Q: Which surface of the target, a DUF2093 domain-containing protein, does this 84-residue minibinder cover?

Target: MNMHTPSPLPGQAIIHYGDGDYTLMRPGKFVICAVSGKQIPLEALKYWDPRTQEAYAGPEEATQAWKRRNP

Starting binder: SYLTIEELIIFNESIEIDENGEPYIRLQFILKINGKYADFYLYLREDGKEYRRFEYDASPDLIITDEEVEEIAKLLLEFVNANQ

Folding the sequences together gives this model.
């Protein structure tokens, strides 16, 4: 049985998310929203969590993720 | 109040260093105001008691005046200080 981590999509960036900023680990044009699965263009990336390394497409998704972590 | 704040969370908090090597606290709030989302960012002095500045970015459909934005920034600072 082969276990594989998901491969990035063509054009998908790999980012390390820090507090207040991020570091581009692999060049790309978008990342994937952990809540909705939507592509987030890097120029529109405003919401992420450094602890989970998740990105979120918008404030609704970010709030949903936050509420799950802060019940 | 003229505005209804339906949601208010502190989405992110970090301690950062400015170009002069001085620390500041960066807070990222997500608010839901009259059914629309807005981000507010407070950049606080090291002691956390006063903000150096704030920024906001709201849904284009949100009707809000500059005065209301400034009042919200003050309320957010009060919110932070009351929960310490």
């Amino acid at each position: 049985m082969n276990m594989h981590t998901p491969s990035p999509l063509p054009g998908q960036a790999i980012i390390h998310y820090g507090d207040g900023d991020y570091t581009l680990m692999r060049p790309g044009k978008f990342v994937i929203c952990a809540v909705s699965g939507k592509q987030i263009p890097l120029e529109a990336l405003k919401y992420w969590d450094p602890r989970t390394q998740e990105a979120y497409a918008g404030p609704e998704e970010a709030t949903q993720a936050w509420k799950r972590r802060n019940p | 109040s003229y505005l209804t704040i339906e949601e208010l969370i502190i989405f992110n908090e970090s301690i950062e260093i400015d170009e002069n090597g001085e620390p500041y606290i960066r807070l990222q709030f997500i608010l839901k105001i009259n059914g629309k989302y807005a981000d507010f960012y407070l950049y606080l002095r090291e002691d956390g008691k006063e903000y150096r500045r704030f920024e906001y970015d709201a849904s284009p459909d949100l009707i809000i005046t500059d005065e209301e934005v400034e009042e919200i920034a003050k309320l957010l600072l009060e919110f932070v200080n009351a929960n310490q």

A: The binder's strands cover the target's helix from P59 to K67, its strand residues Y47, W48 and Y56, and loops around D19 and K46. The structures and binding effects described here, however plausible, are computed rather than measured.

Q: The binder's F11, in strand 1, touches target Y47, W48, Y56, A62 and W66. Is binding preserved, improved or reduced following F11L?

A: Preserved, in the prediction. Leucine reaches only target Y47 and A62, suggesting that the ring's wider reach is dispensable. The starting binder remains the best design so far.

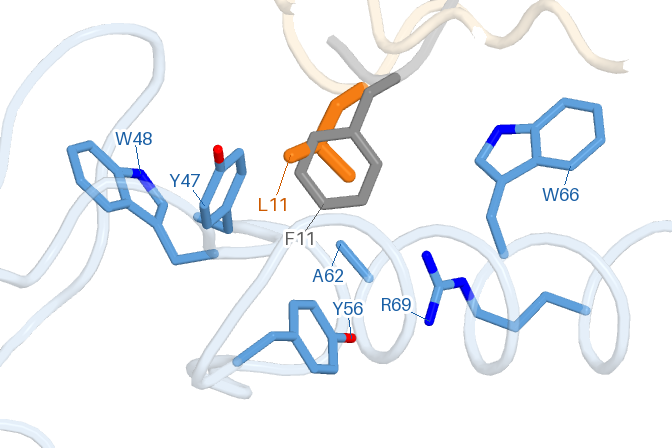
F11L beside target Y47, W48, Y56, A62 and W66, with the old side chain gray, the new one orange and target residues blue. Each close-up shows one of several predicted models, with close polar atoms joined by dashes; the text counts only contacts that most of the models share.

Q: In strand 3, binder Y37 rests against target P59 and E60. Does Y37W weaken or strengthen the grip?

A: It strengthens the predicted grip. Tryptophan keeps those contacts and adds target T63, probably because its larger ring covers more of the helix. The edit is carried forward.

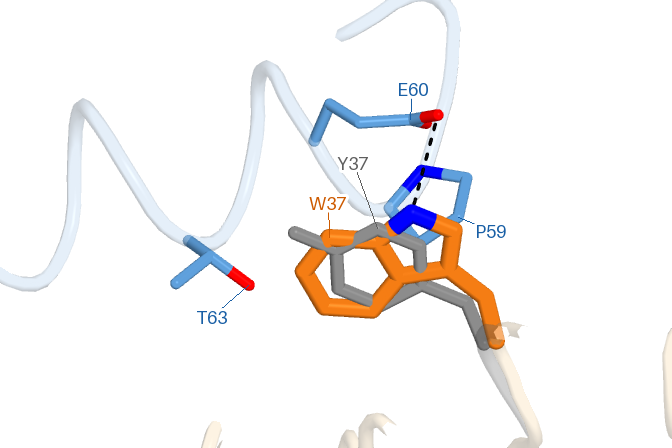
Y37W beside target P59, E60 and T63.

Q: Judge the candidate pairing F11L with N12R, where binder N12 only grazes target D19 and G20. Does binding drop?

A: No, it is predicted to climb, and both edits stay. Leucine again touches target Y47 and A62, while arginine hydrogen-bonds to the backbone of target D19 and K46 and lies against W48 and P50. Since F11L alone changes little, arginine probably supplies the gain.

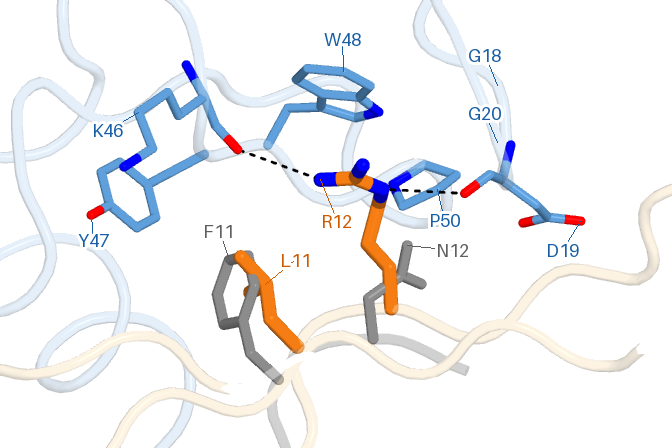
F11L and N12R beside target D19, K46, Y47, W48 and P50.

Q: Binder R12 now holds those backbone bonds, and E16, also in strand 1, brushes target G20. Could R12L with E16K give a tighter hold?

A: No, a far looser hold is predicted, so neither is kept. No reliable bound arrangement emerges. Leucine's side chain cannot make arginine's hydrogen bonds, a plausible cost, though the charge reversal may contribute.

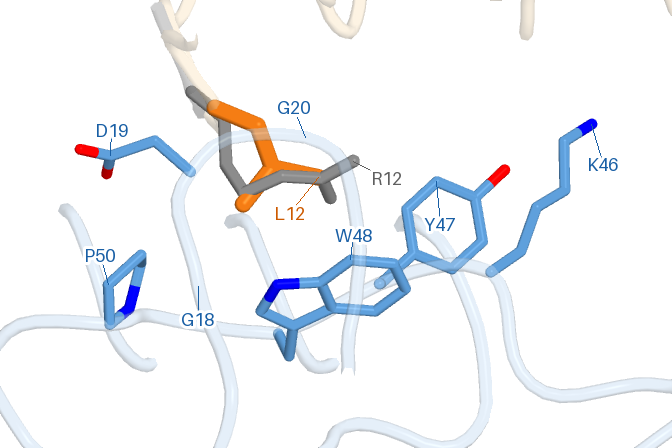
R12L beside target D19, K46, W48 and P50.

Q: Is R12Q with W37Y an upgrade? It replaces the same arginine and the tryptophan touching target P59, E60 and T63.

A: No, a large predicted downgrade. Glutamine still touches target W48 and P50 but bonds to the backbone of G20 and W48 instead, and tyrosine gives up T63. Both changes may hurt, and neither is kept.

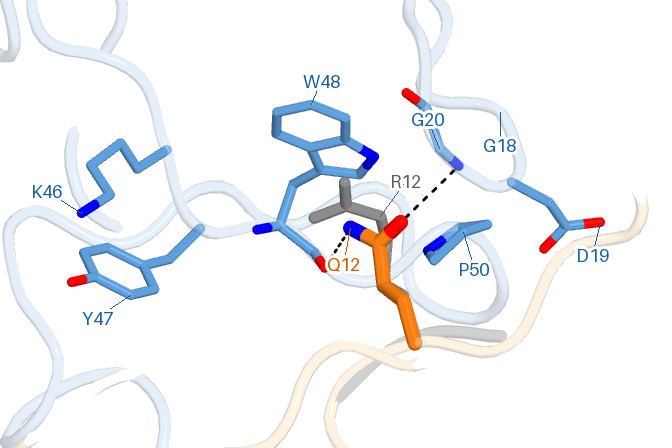
R12Q beside target G20, W48 and P50.

Q: Binder V69, in helix 1, has no lasting contact with the target. True or false: V69A strengthens binding.

A: False; predicted binding is essentially unchanged. Alanine also stays clear of the target, which probably explains why. The best design so far keeps valine.

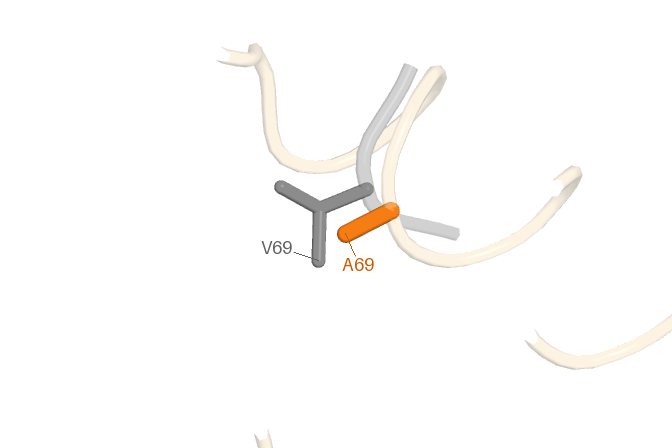
V69A, with no target residue near enough to draw.

Q: R12T with W37N shortens the binder's arginine at the target loops and its tryptophan at the target helix. Is binding preserved, improved or reduced?

A: Greatly reduced, by prediction, and the candidate is dropped. It finds no convincing placement, perhaps because these small polar residues cannot span either patch.

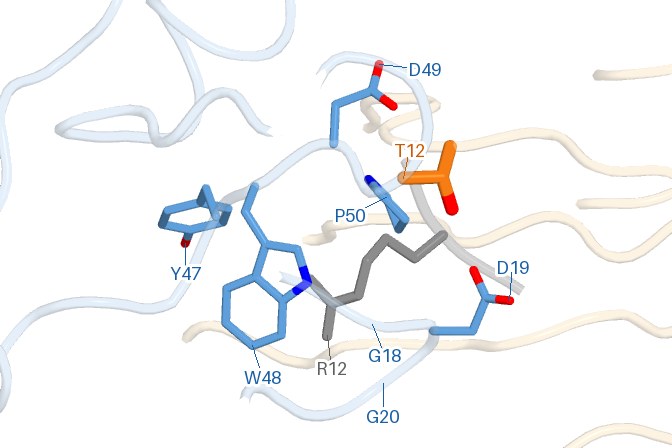
R12T beside target D19, G20, W48 and P50.

Q: Does R12M alone, replacing the side chain bonded to target D19 and K46, weaken or strengthen the grip?

A: It weakens the modelled grip. Methionine still lies against target W48 and P50, but the hydrogen bonds go, and binder L11 loses target A62. A long nonpolar chain apparently does only part of the job, so arginine stays.

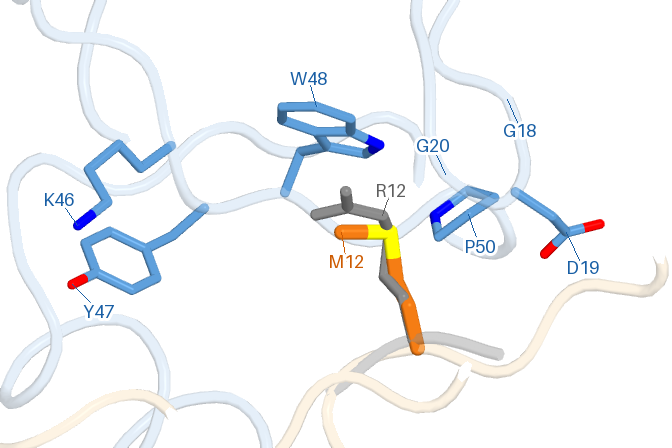
R12M beside target D19, K46, W48 and P50.

Q: Binder Q28, in strand 2, hydrogen-bonds to the backbone of target K46, while L75, in helix 1, sits off the interface. Judge Q28M with L75Q: does binding drop?

A: No, computed binding climbs, making this the best design so far. Methionine settles against target K46 and Y47, and binder Q75 makes no persistent contact. Nonpolar packing may be worth more here than the lost bond, though neither edit is tested alone.

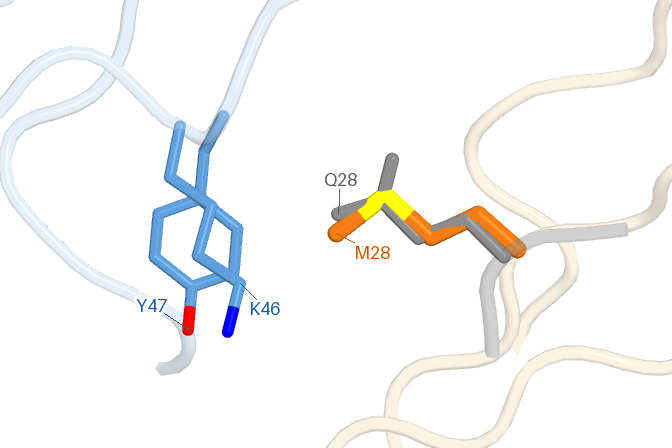
Q28M beside target K46 and Y47.

Q: Binder I9, in strand 1, touches target T63 and W66, and D57, in strand 4, forms a salt bridge with target K46. Could I9M with D57E tighten the hold?

A: No, the expected hold is far looser, and both are discarded. The new residues keep the same partners, yet binder I10 loses its backbone hydrogen bond to target W66, and binder E7 loses contact with T63. Strand 1 may shift, but which edit is responsible is unclear.

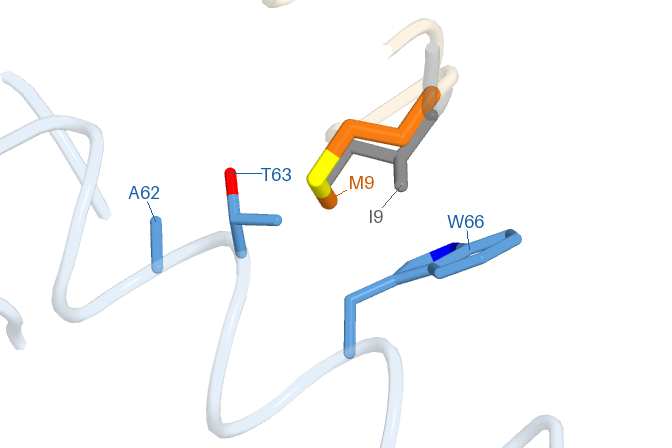
I9M beside target A62, T63 and W66.

Q: Binder L11 now nestles against target Y47, W48 and A62. Is L11V an upgrade?

A: No, a steep downgrade in the prediction, so leucine stays. Valine only skims target W48, and binder E7 and I10 lose their links to T63 and W66. Binder W37 gains a hydrogen bond to target E60, and binder D39 gains packing against K46, without compensating. Valine is probably too short for this hydrophobic patch.

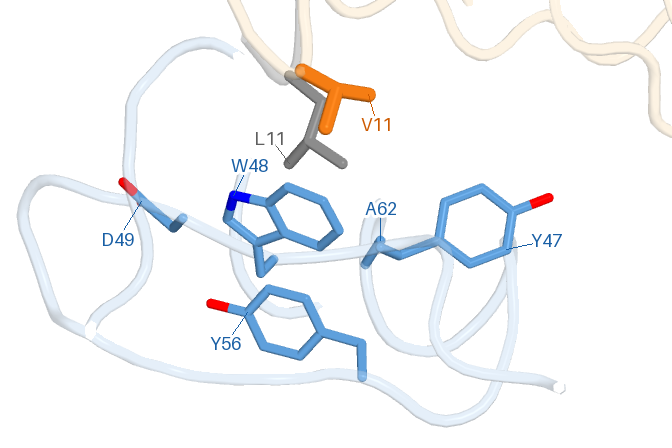
L11V beside target Y47, W48 and A62.

Q: True or false: W37L, replacing the binder's ring over target P59, E60 and T63, strengthens binding.

A: False; predicted binding gets much weaker. Leucine retains target P59 and E60, but both it and binder E7 lose T63. The helix seems to favor a broad ring, and tryptophan stays.

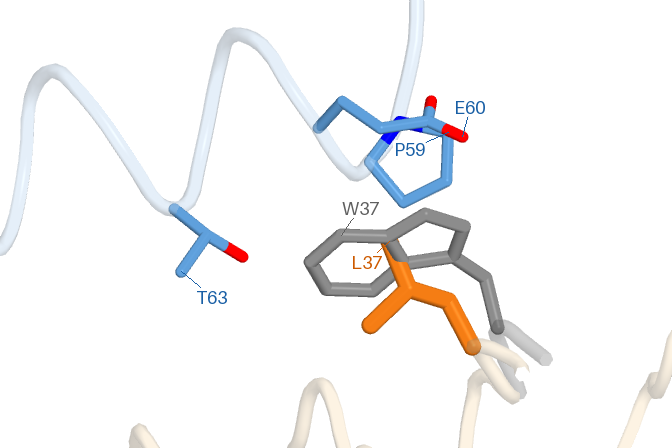
W37L beside target P59, E60 and T63.

Q: Binder D39, in strand 3, salt-bridges target K46 and both touches and hydrogen-bonds to Y47, which binder L11 also contacts. Is binding preserved, improved or reduced following L11K with D39L?

A: Sharply reduced, as modelled, with no dependable bound structure. Putting a charge in a hydrophobic patch and removing a salt bridge could each be costly. Neither edit is kept.

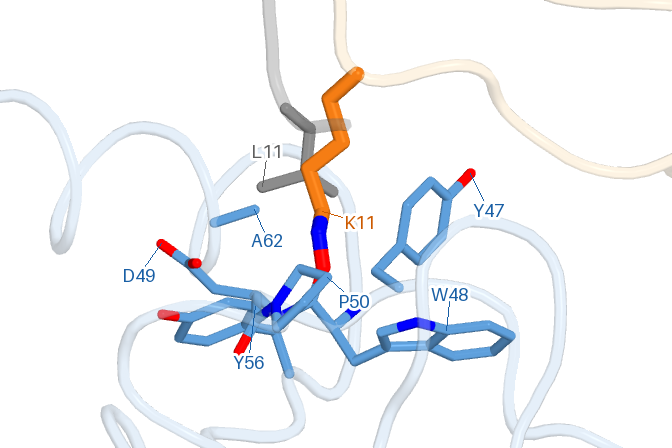
L11K beside target Y47, W48, Y56 and A62.

Q: Binder E7, in strand 1, touches target T63 and salt-bridges K67, while binder M28 rests on K46 and Y47. Does E7L with M28R weaken or strengthen the grip?

A: It greatly weakens the predicted grip, and the pair is dropped. The binder's position becomes uncertain. Leucine cannot form the salt bridge, and arginine may repel target K46, but their effects cannot be separated.

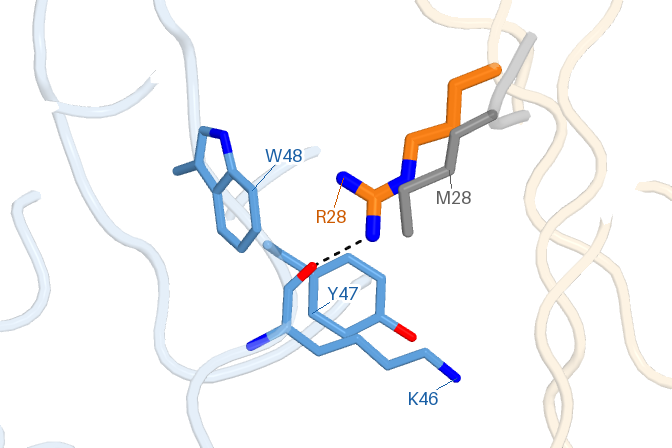
M28R beside target K46, Y47 and W48.

Q: Binder I9 lies against target T63 and W66, and binder E16 grazes G20. Judge I9P with E16M: does binding drop?

A: Yes, it is predicted to drop steeply, so neither stays. Proline keeps only target W66, and methionine has no stable partner. Binder I10 loses its backbone bond to W66, possibly because proline distorts the strand. New bonds from binder S14 to the target backbone at D19 and G20, and from binder R26 to G20, do not rescue it.

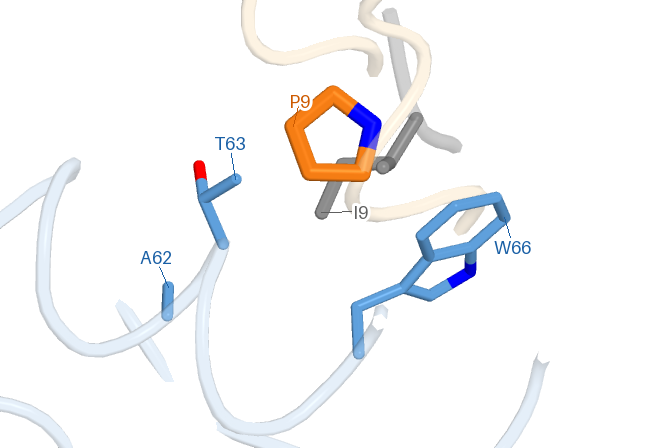
I9P beside target A62, T63 and W66.

Q: Could R12N with E16K, replacing the binder's arginine bonded to target D19 and K46 and its glutamate near G20, give a tighter hold?

A: No, the computed hold is looser, and the pair is set aside. Asparagine only brushes target G18, D19, G20 and P50. Lysine bonds to the backbone of target D19, apparently too little to replace arginine's contacts.

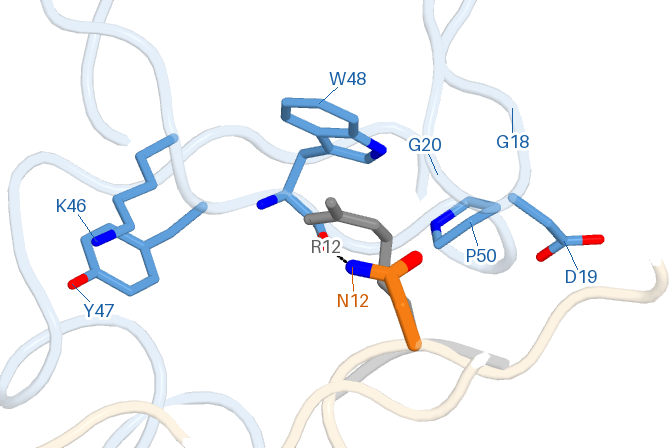
R12N beside target G18, D19, G20 and P50.

Q: Is R12Q with D61N an upgrade? It changes that arginine and a binder loop residue with no regular target contact.

A: No, a predicted downgrade, and neither is kept. Glutamine touches target W48 and P50 and bonds to W48's backbone, while binder N61 stays off the interface. Losing the bonds to target D19 and K46 is the likelier cause.

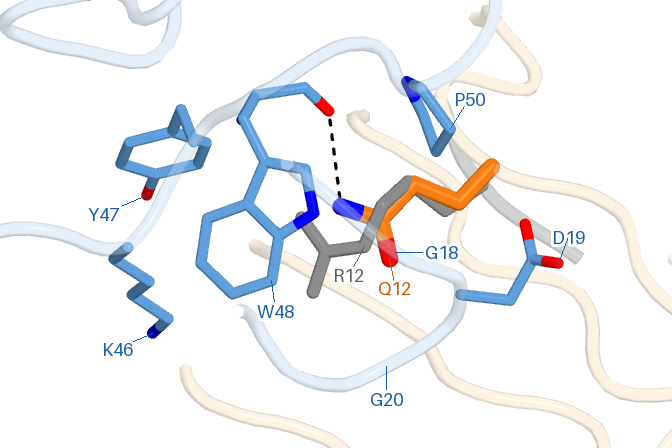
R12Q beside target D19, K46, W48 and P50.

Q: Which design is best overall?

A: The one carrying F11L, N12R, Q28M, Y37W and L75Q. It is predicted to bind far better than the start, with a confidently modelled interface.

Its sequence: SYLTIEELIILRESIEIDENGEPYIRLMFILKINGKWADFYLYLREDGKEYRRFEYDASPDLIITDEEVEEIAKQLLEFVNANQ

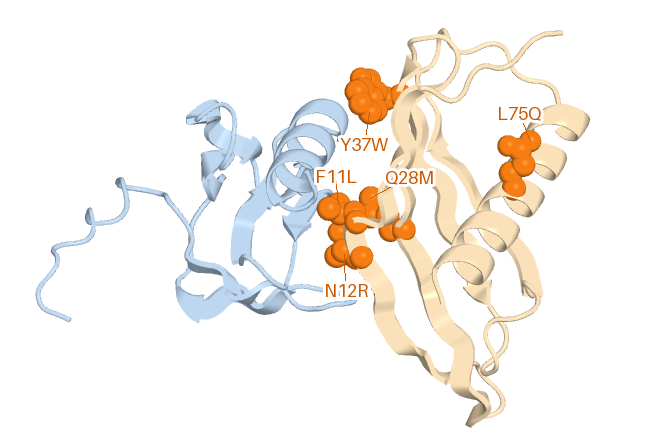
The final complex, with the target pale blue, the binder pale orange and side chains that differ from the start as orange spheres.

Q: What does this target want from a binder?

A: The predictions favor arginine at binder position 12, reaching the target backbone at D19 and K46, and tryptophan at 37, covering target P59, E60 and T63. Position 11 suits a sizeable hydrophobic residue, leucine or phenylalanine. Methionine at 28 looks helpful against target K46 and Y47, though its gain comes together with L75Q.

The favored design also keeps acidic binder residues at 7, 39 and 57 facing the target's lysines, isoleucine at 9, and the backbone bond from binder I10 to target W66. The predictions argue against valine at 11, smaller residues at 37 and replacing arginine at 12. From paired edits only, they also discourage proline at 9 and positive charge at 11 or 28.